Student: The target is a salivary secreted peptide from Ditrysia, with this sequence: MRAFTVLLIACLLSACSAQSHDLSLGQLTYRDIVLYKINEYKYGFPFIVRTSEIEYPEPGQQNFAYISAIYVKDHYTDGNGGYPIVKSGGVGQKFVKLKLKSQRGHGFNFTVTIYGKY

The starting binder is a nanobody: QVQLVESGGALVQPGGSLRLSCAASGFTIDDSVLRWYRQAPGKEREWVAGIFFIIDRTSYEDSVKGRFTISRDDARNTVYLQMNSLKPEDTAVYYCAAYVHRRGRPGGVQPYWGQGTQVTVSS

Modelled complex:
Amino acid sequence: MRAFTVLLIACLLSACSAQSHDLSLGQLTYRDIVLYKINEYKYGFPFIVRTSEIEYPEPGQQNFAYISAIYVKDHYTDGNGGYPIVKSGGVGQKFVKLKLKSQRGHGFNFTVTIYGKY
Amino acid sequence: QVQLVESGGALVQPGGSLRLSCAASGFTIDDSVLRWYRQAPGKEREWVAGIFFIIDRTSYEDSVKGRFTISRDDARNTVYLQMNSLKPEDTAVYYCAAYVHRRGRPGGVQPYWGQGTQVTVSS
Repeated sequence: MRAFTVLLIACLLSACSAQSHDLSLGQLTYRDIVLYKINEYKYGFPFIVRTSEIEYPEPGQQNFAYISAIYVKDHYTDGNGGYPIVKSGGVGQKFVKLKLKSQRGHGFNFTVTIYGKY
Repeated sequence: QVQLVESGGALVQPGGSLRLSCAASGFTIDDSVLRWYRQAPGKEREWVAGIFFIIDRTSYEDSVKGRFTISRDDARNTVYLQMNSLKPEDTAVYYCAAYVHRRGRPGGVQPYWGQGTQVTVSS
């Protein structure tokens, strides 16, 4: 009992300690396609918080599809990755503005994917 | 140029299994949504299963759920459809289709299609 309980807790803690700061918004349907994909990376620098802003559609472009889902994958797995923040728009809208923000002294490495259907 | 090539179709007895392959070239599968369709004689082409590669999310039509499984081999740029517990109703030409994203262009409203591979389930 105790050995198995510790093993099960360790497995759960390992799964919980997979420390990525992913963002998953909305609901996919089987008919959705990729509307937009971008990789966004910044190296870490001591004492500095790094930021990027992601805008879809990009300035000067148009989008006629409603956004069904937004997925931001954090490629860090050690808890040192940044945090994605929705600034405006998003699911149910034709646009989104995201801010990607590092922890102080660290960078980030995100893939942003936006799904929808025309 | 985008190309999809299906293979693995065969004649099999009811209850049997087959694995179909969809080999992609001209794009990285991560930039797409891939779907399997099938078309039985005299019927419309119908959706069977799909995968959103980036989030590794699969979905299946109700009649194949639990029997069919999509898998991927990123090194070979290939998607598989494992079909188990095959029934005569599964007899069809199976097609893969990819909806490929290109930055700065509208998303792939129309898919790229493979040539199809025949699956026949018969005693």

How does it sit on the target?

Tutor: The complexes are computer models, and every binding outcome is predicted from them rather than measured. Numbering runs sequentially along each chain, without an antibody scheme.

In the binder's CDR1, Arg35 hydrogen-bonds to the backbone of a target loop at Tyr30, Arg31 and Asp32. The binder's framework Trp47 and CDR2 Phe52 rest against that loop too. Along the target's strands, binder Val33 and Tyr99 meet Ile33, Ile54 and Ile55 meet Tyr71, and His101 lies on Val34 and Tyr36. Salt bridges join binder Asp31 to target Lys37 and binder Arg103 to target Glu58, while Gly107 and Val109 in CDR3 reach target Tyr118.

Student: What does F52Y in CDR2 do?

Tutor: The mutant ranks far worse than the start. Phe52 nestles among target Leu28, Tyr30, Asp32 and Tyr115, whereas tyrosine yields no reliable bound arrangement. The added hydroxyl may be awkward to accommodate, but there are no new contacts to judge that by.

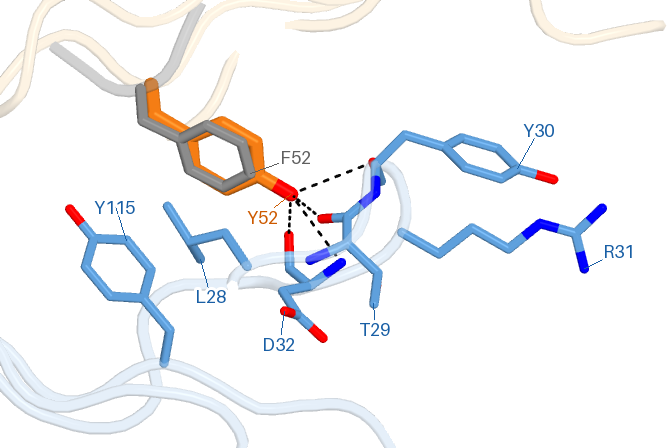
F52Y is shown near target Leu28, Tyr30, Asp32 and Tyr115, with the old side chain gray, the new one orange and target residues blue. Only one of the repeated predictions is pictured each time, with dashes for its possible hydrogen bonds; a bond that most other predictions lack is treated as absent in the text.

Student: And R35M in CDR1?

Tutor: Predicted binding is far weaker. Arginine bonds to three backbone positions in the target loop and leans on target Arg31; with methionine, the binder cannot be placed with confidence. Methionine is long, but its side chain donates no hydrogen bonds, which is probably the problem. The start remains the working design.

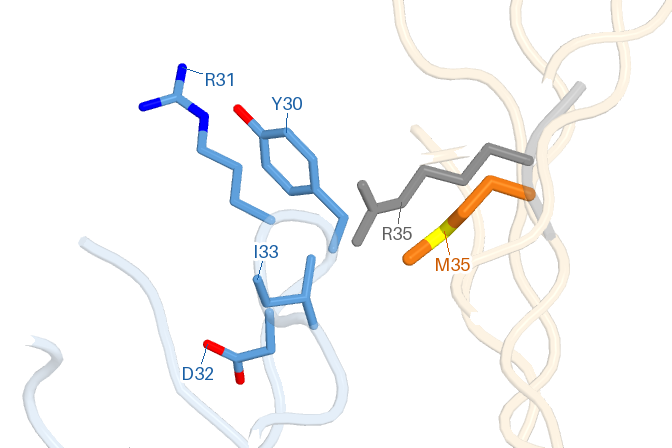
R35M is shown with target Tyr30, Arg31, Asp32 and Ile33.

Student: How does H101Y in CDR3 fare?

Tutor: It is superior by the score and becomes the working design. Histidine touches target Val34 and Tyr36, and tyrosine keeps both while adding Leu35 and Lys37. The larger ring covers more of the strand, which seems to outweigh a lost contact between binder Ile54 and target Tyr71.

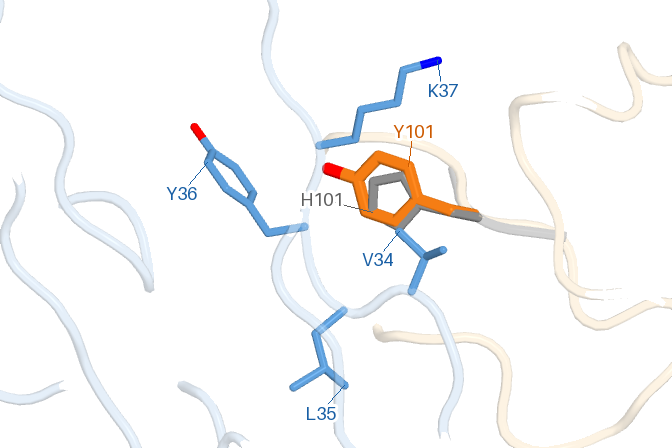
H101Y is shown beside target Val34, Leu35, Tyr36 and Lys37.

Student: What about V33N in CDR1?

Tutor: Predicted affinity is lower, so valine stays. Asparagine retains the contact with target Ile33 and adds a hydrogen bond to the backbone of target Asp32, while binder Phe52 picks up target Thr29. Those gains don't explain the decline. One possibility is that stripping water from the amide costs more than the new bond repays.

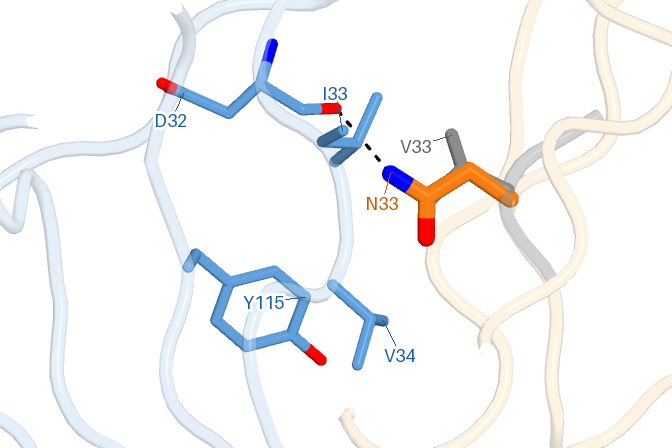
V33N is shown with target Asp32, Ile33, Val34 and Tyr115.

Student: What comes of I29F, also in CDR1?

Tutor: This mutant is predicted to bind more tightly, and Phe29 joins Tyr101 in the working design. Neither isoleucine nor phenylalanine here touches the target consistently, so contacts offer no explanation. The ring might help support the shape of CDR1, though that is conjecture.

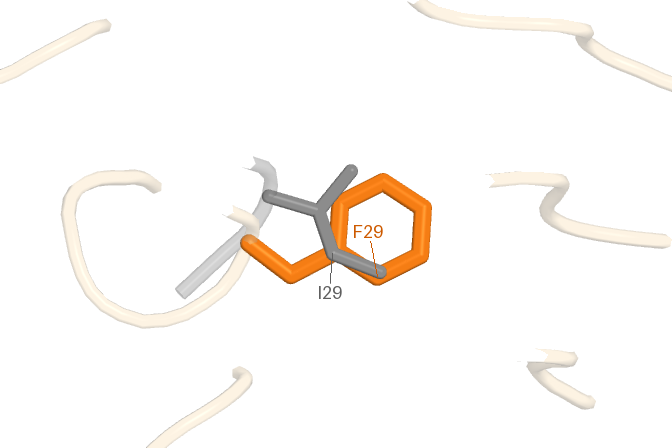
I29F is shown, with no target residue near enough to draw.

Student: What does F52Y do on this background?

Tutor: It ranks worse than the working design. Here Phe52 contacts target Leu28, Asp32 and Tyr115. Tyrosine keeps those, adds target Tyr30, and hydrogen-bonds to the loop's backbone at Thr29, Tyr30 and Asp32. Since it loses on both backgrounds, burying the hydroxyl may carry a cost that the contacts don't reveal. Phenylalanine stays.

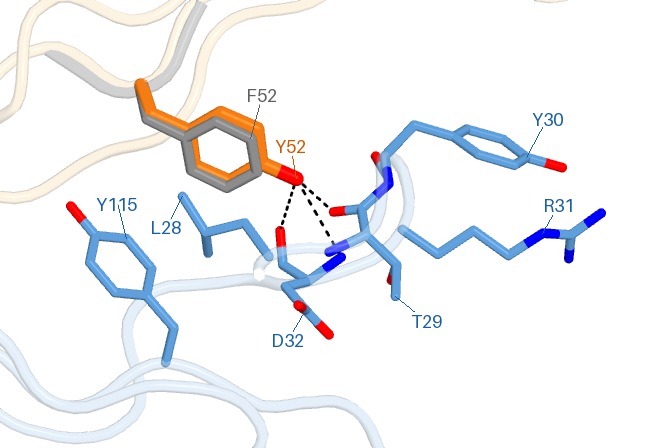
F52Y is shown with target Leu28 through Asp32 and Tyr115.

Student: And R35M on this background?

Tutor: It is again far inferior by the score. With arginine's bonds to the target backbone removed, no dependable complex emerges. The two adopted replacements apparently cannot compensate.

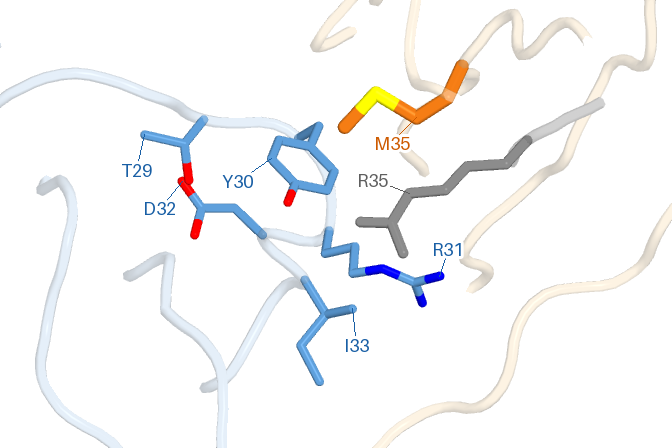
R35M is shown beside target Thr29 through Ile33.

Student: What happens with Y101R in CDR3?

Tutor: The mutant is predicted to bind far more weakly. Tyrosine spans target Val34 through Lys37, but arginine leaves the binder's position uncertain. A flexible, charged chain is probably a poor substitute for a ring on this partly hydrophobic strand, and target Lys37 may repel it.

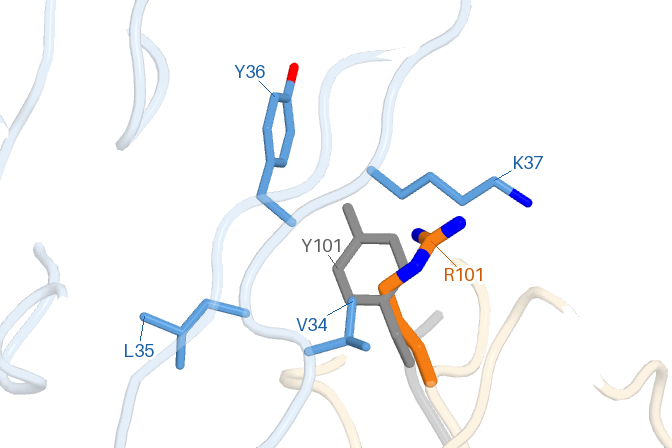
Y101R is shown with target Val34, Leu35, Tyr36 and Lys37.

Student: How about Y99W in the same loop?

Tutor: Predicted affinity is about the same, and tyrosine is retained. Either ring rests on target Ile33, so the extra bulk finds no new partner. Elsewhere, binder Arg57 gains a hydrogen bond to target Tyr71, while binder Arg35 loses its bond to the backbone of target Arg31.

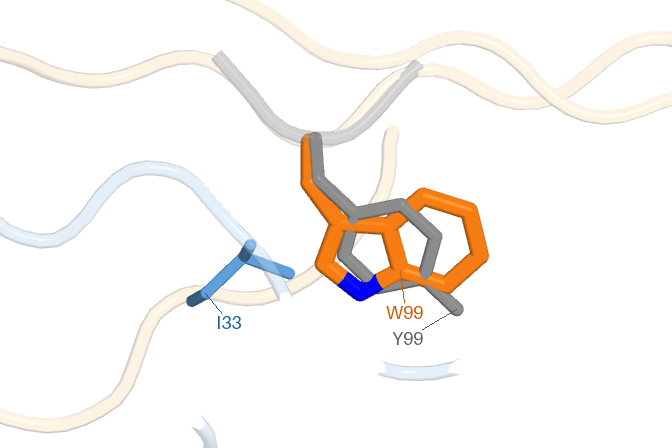
Y99W is shown next to target Ile33.

Student: What does R35Q in CDR1 give?

Tutor: It ranks far worse, so arginine stays. Glutamine only grazes target Tyr30 and Arg31, and the backbone hydrogen bonds disappear. It can donate such bonds, but it is shorter and uncharged. Taken with methionine, this suggests that the loop's carbonyl oxygens call for arginine's combination of reach, positive charge and multiple donors.

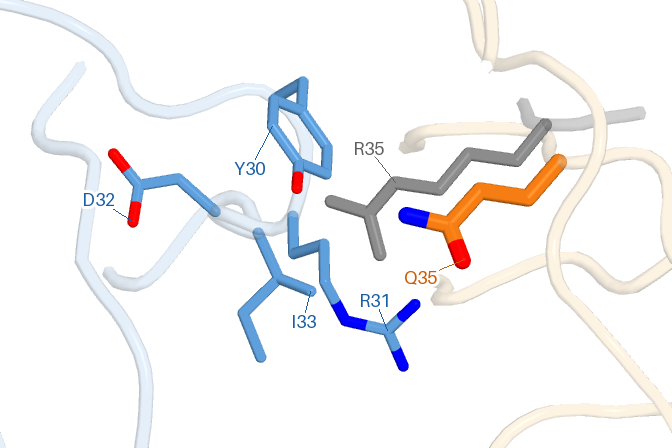
R35Q is shown with target Tyr30, Arg31, Asp32 and Ile33.

Student: And I54E in CDR2?

Tutor: Predicted binding is stronger. Isoleucine lies against target Lys37, Tyr71 and Thr113. Glutamate gives up Tyr71, keeps Thr113 and forms a salt bridge with Lys37, which also gains a hydrogen bond from the backbone of binder Asp30. An acid plausibly suits the lysine's charged tip better than a hydrocarbon does. The working design now carries I29F, I54E and H101Y.

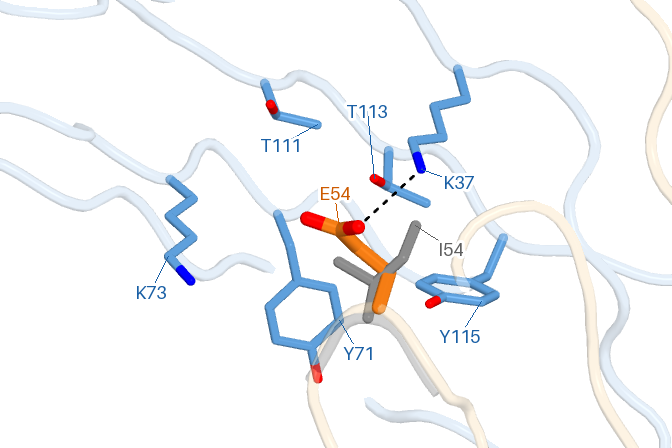
I54E is shown among target residues including Lys37, Tyr71 and Thr113.

Student: What is the effect of R103D in CDR3?

Tutor: The mutant is inferior by the score and is set aside. Arginine pairs with target Glu58, whereas aspartate finds no lasting contact, as might be expected of a short acid facing another acid. Binder Glu54 also loses target Thr113, although binder Ile55 gains target Leu28.

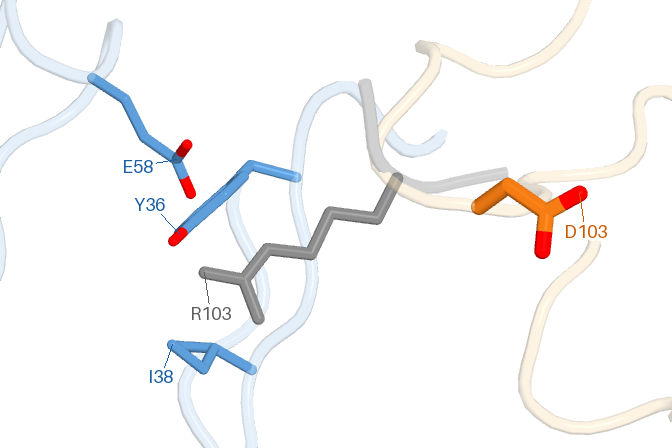
R103D is shown with target Tyr36, Ile38 and Glu58.

Student: How does Y101T in CDR3 compare?

Tutor: Its predicted affinity is lower. Of the target stretch that tyrosine covers, threonine reaches only Val34, and the bridge from binder Arg103 to target Glu58 is lost. Binder Asp31 gains packing against target Lys37, and binder Glu54 gains hydrogen bonds to target Thr113 and Tyr115, but these apparently fall short. Tyrosine stays, and its lead over histidine, arginine and threonine points to a preference for a large, neutral ring.

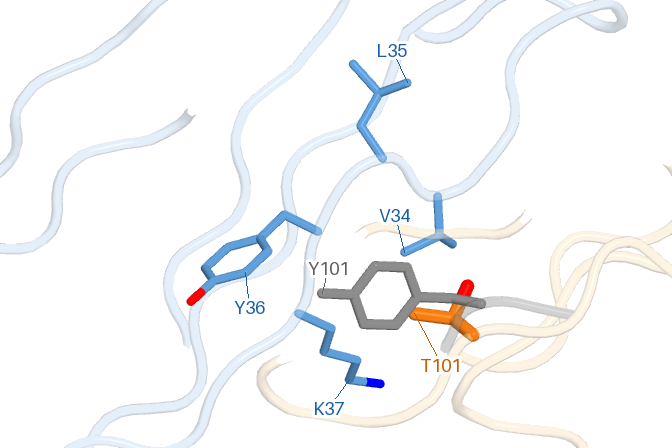
Y101T is shown beside target Val34 through Lys37.

Student: What about Y99F in CDR3?

Tutor: It ranks about level with the working design, which is unchanged. Phenylalanine sits on target Ile33 as tyrosine does, so the hydroxyl seems dispensable. All three aromatic residues tried here serve similarly.

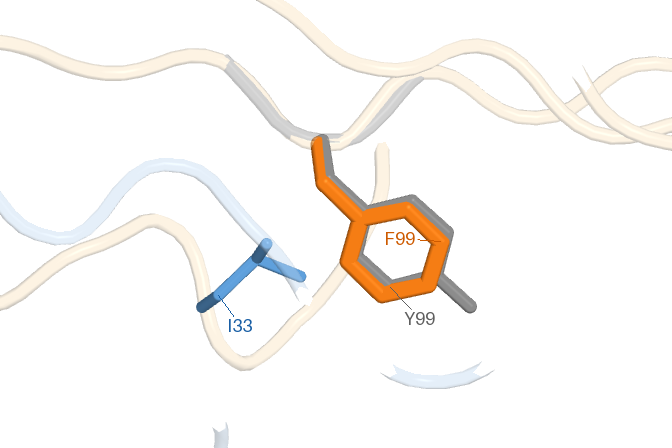
Y99F is shown with target Ile33.

Student: And S59D in CDR2?

Tutor: Predicted binding is essentially unchanged, and serine is kept. Both residues merely brush target Tyr30, which suggests a peripheral position where the added charge matters little. A new contact between binder Arg57 and target Leu28 brings no evident benefit.

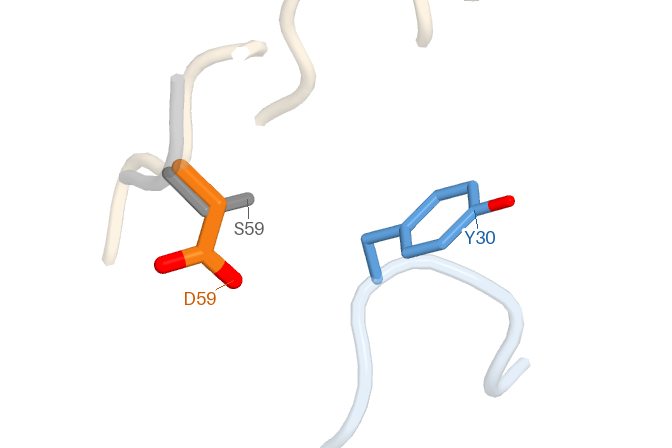
S59D is shown near target Tyr30.

Student: What does I55F in CDR2 do?

Tutor: It is predicted to bind far more weakly, so isoleucine stays. Isoleucine touches target Tyr71, and phenylalanine extends to Leu28 and Tyr115 as well. However, the neighboring binder Glu54 loses its salt bridge to target Lys37, while gaining a hydrogen bond to target Thr113. The bulky ring may shift CDR2 enough to trade a valuable charge pair for less useful contacts.

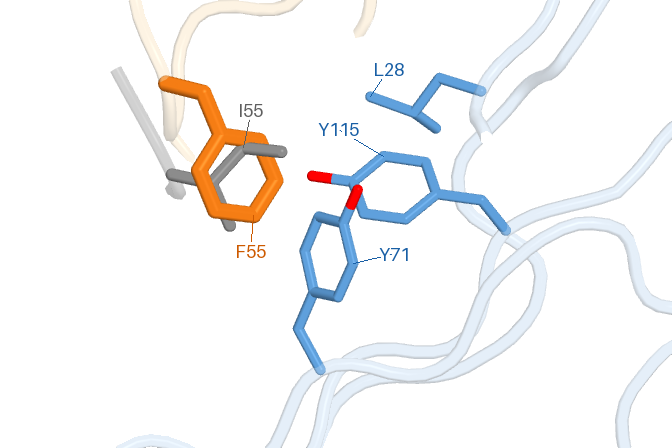
I55F is shown with target Leu28, Tyr71 and Tyr115.

Student: Which design is best overall?

Tutor: The one carrying I29F, I54E and H101Y. It ranks far better than the start, and its interface is predicted with confidence. Its sequence is: QVQLVESGGALVQPGGSLRLSCAASGFTFDDSVLRWYRQAPGKEREWVAGIFFEIDRTSYEDSVKGRFTISRDDARNTVYLQMNSLKPEDTAVYYCAAYVYRRGRPGGVQPYWGQGTQVTVSS

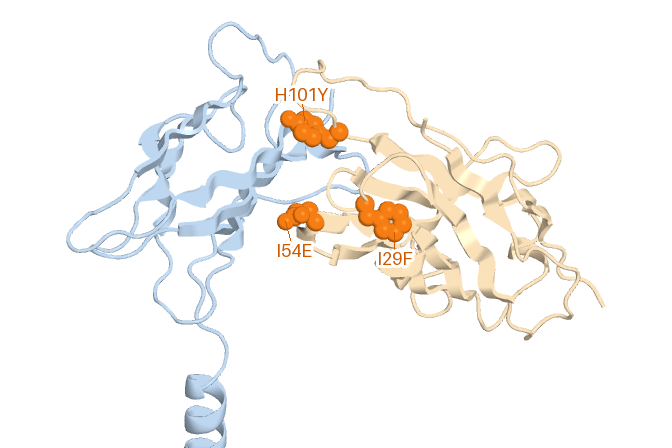
The whole final complex is shown with the target pale blue, the binder pale orange and the side chains that differ from the start as orange spheres.

Student: So what does this target want from a binder?

Tutor: At the target loop from Leu28 to Asp32, the predictions favor arginine at binder position 35 to bond with the backbone, and phenylalanine at 52 to pack alongside. On the target strand from Val34 to Lys37, they favor a broad tyrosine ring at binder position 101. They also favor complementary charges, with binder Glu54 joining Asp31 at target Lys37, and binder Arg103 facing target Glu58. Binder Phe29 helps without steady contact, while position 99 accepts any of the aromatics tried and 59 takes serine or aspartate.

On the binder, the predictions argue against replacing Arg35, putting a small or positive residue at 101, reversing the charge at 103, or crowding 55 with a ring. They also disfavor asparagine at 33 and tyrosine at 52, even where these add hydrogen bonds, so extra contacts alone are a poor guide to predicted affinity.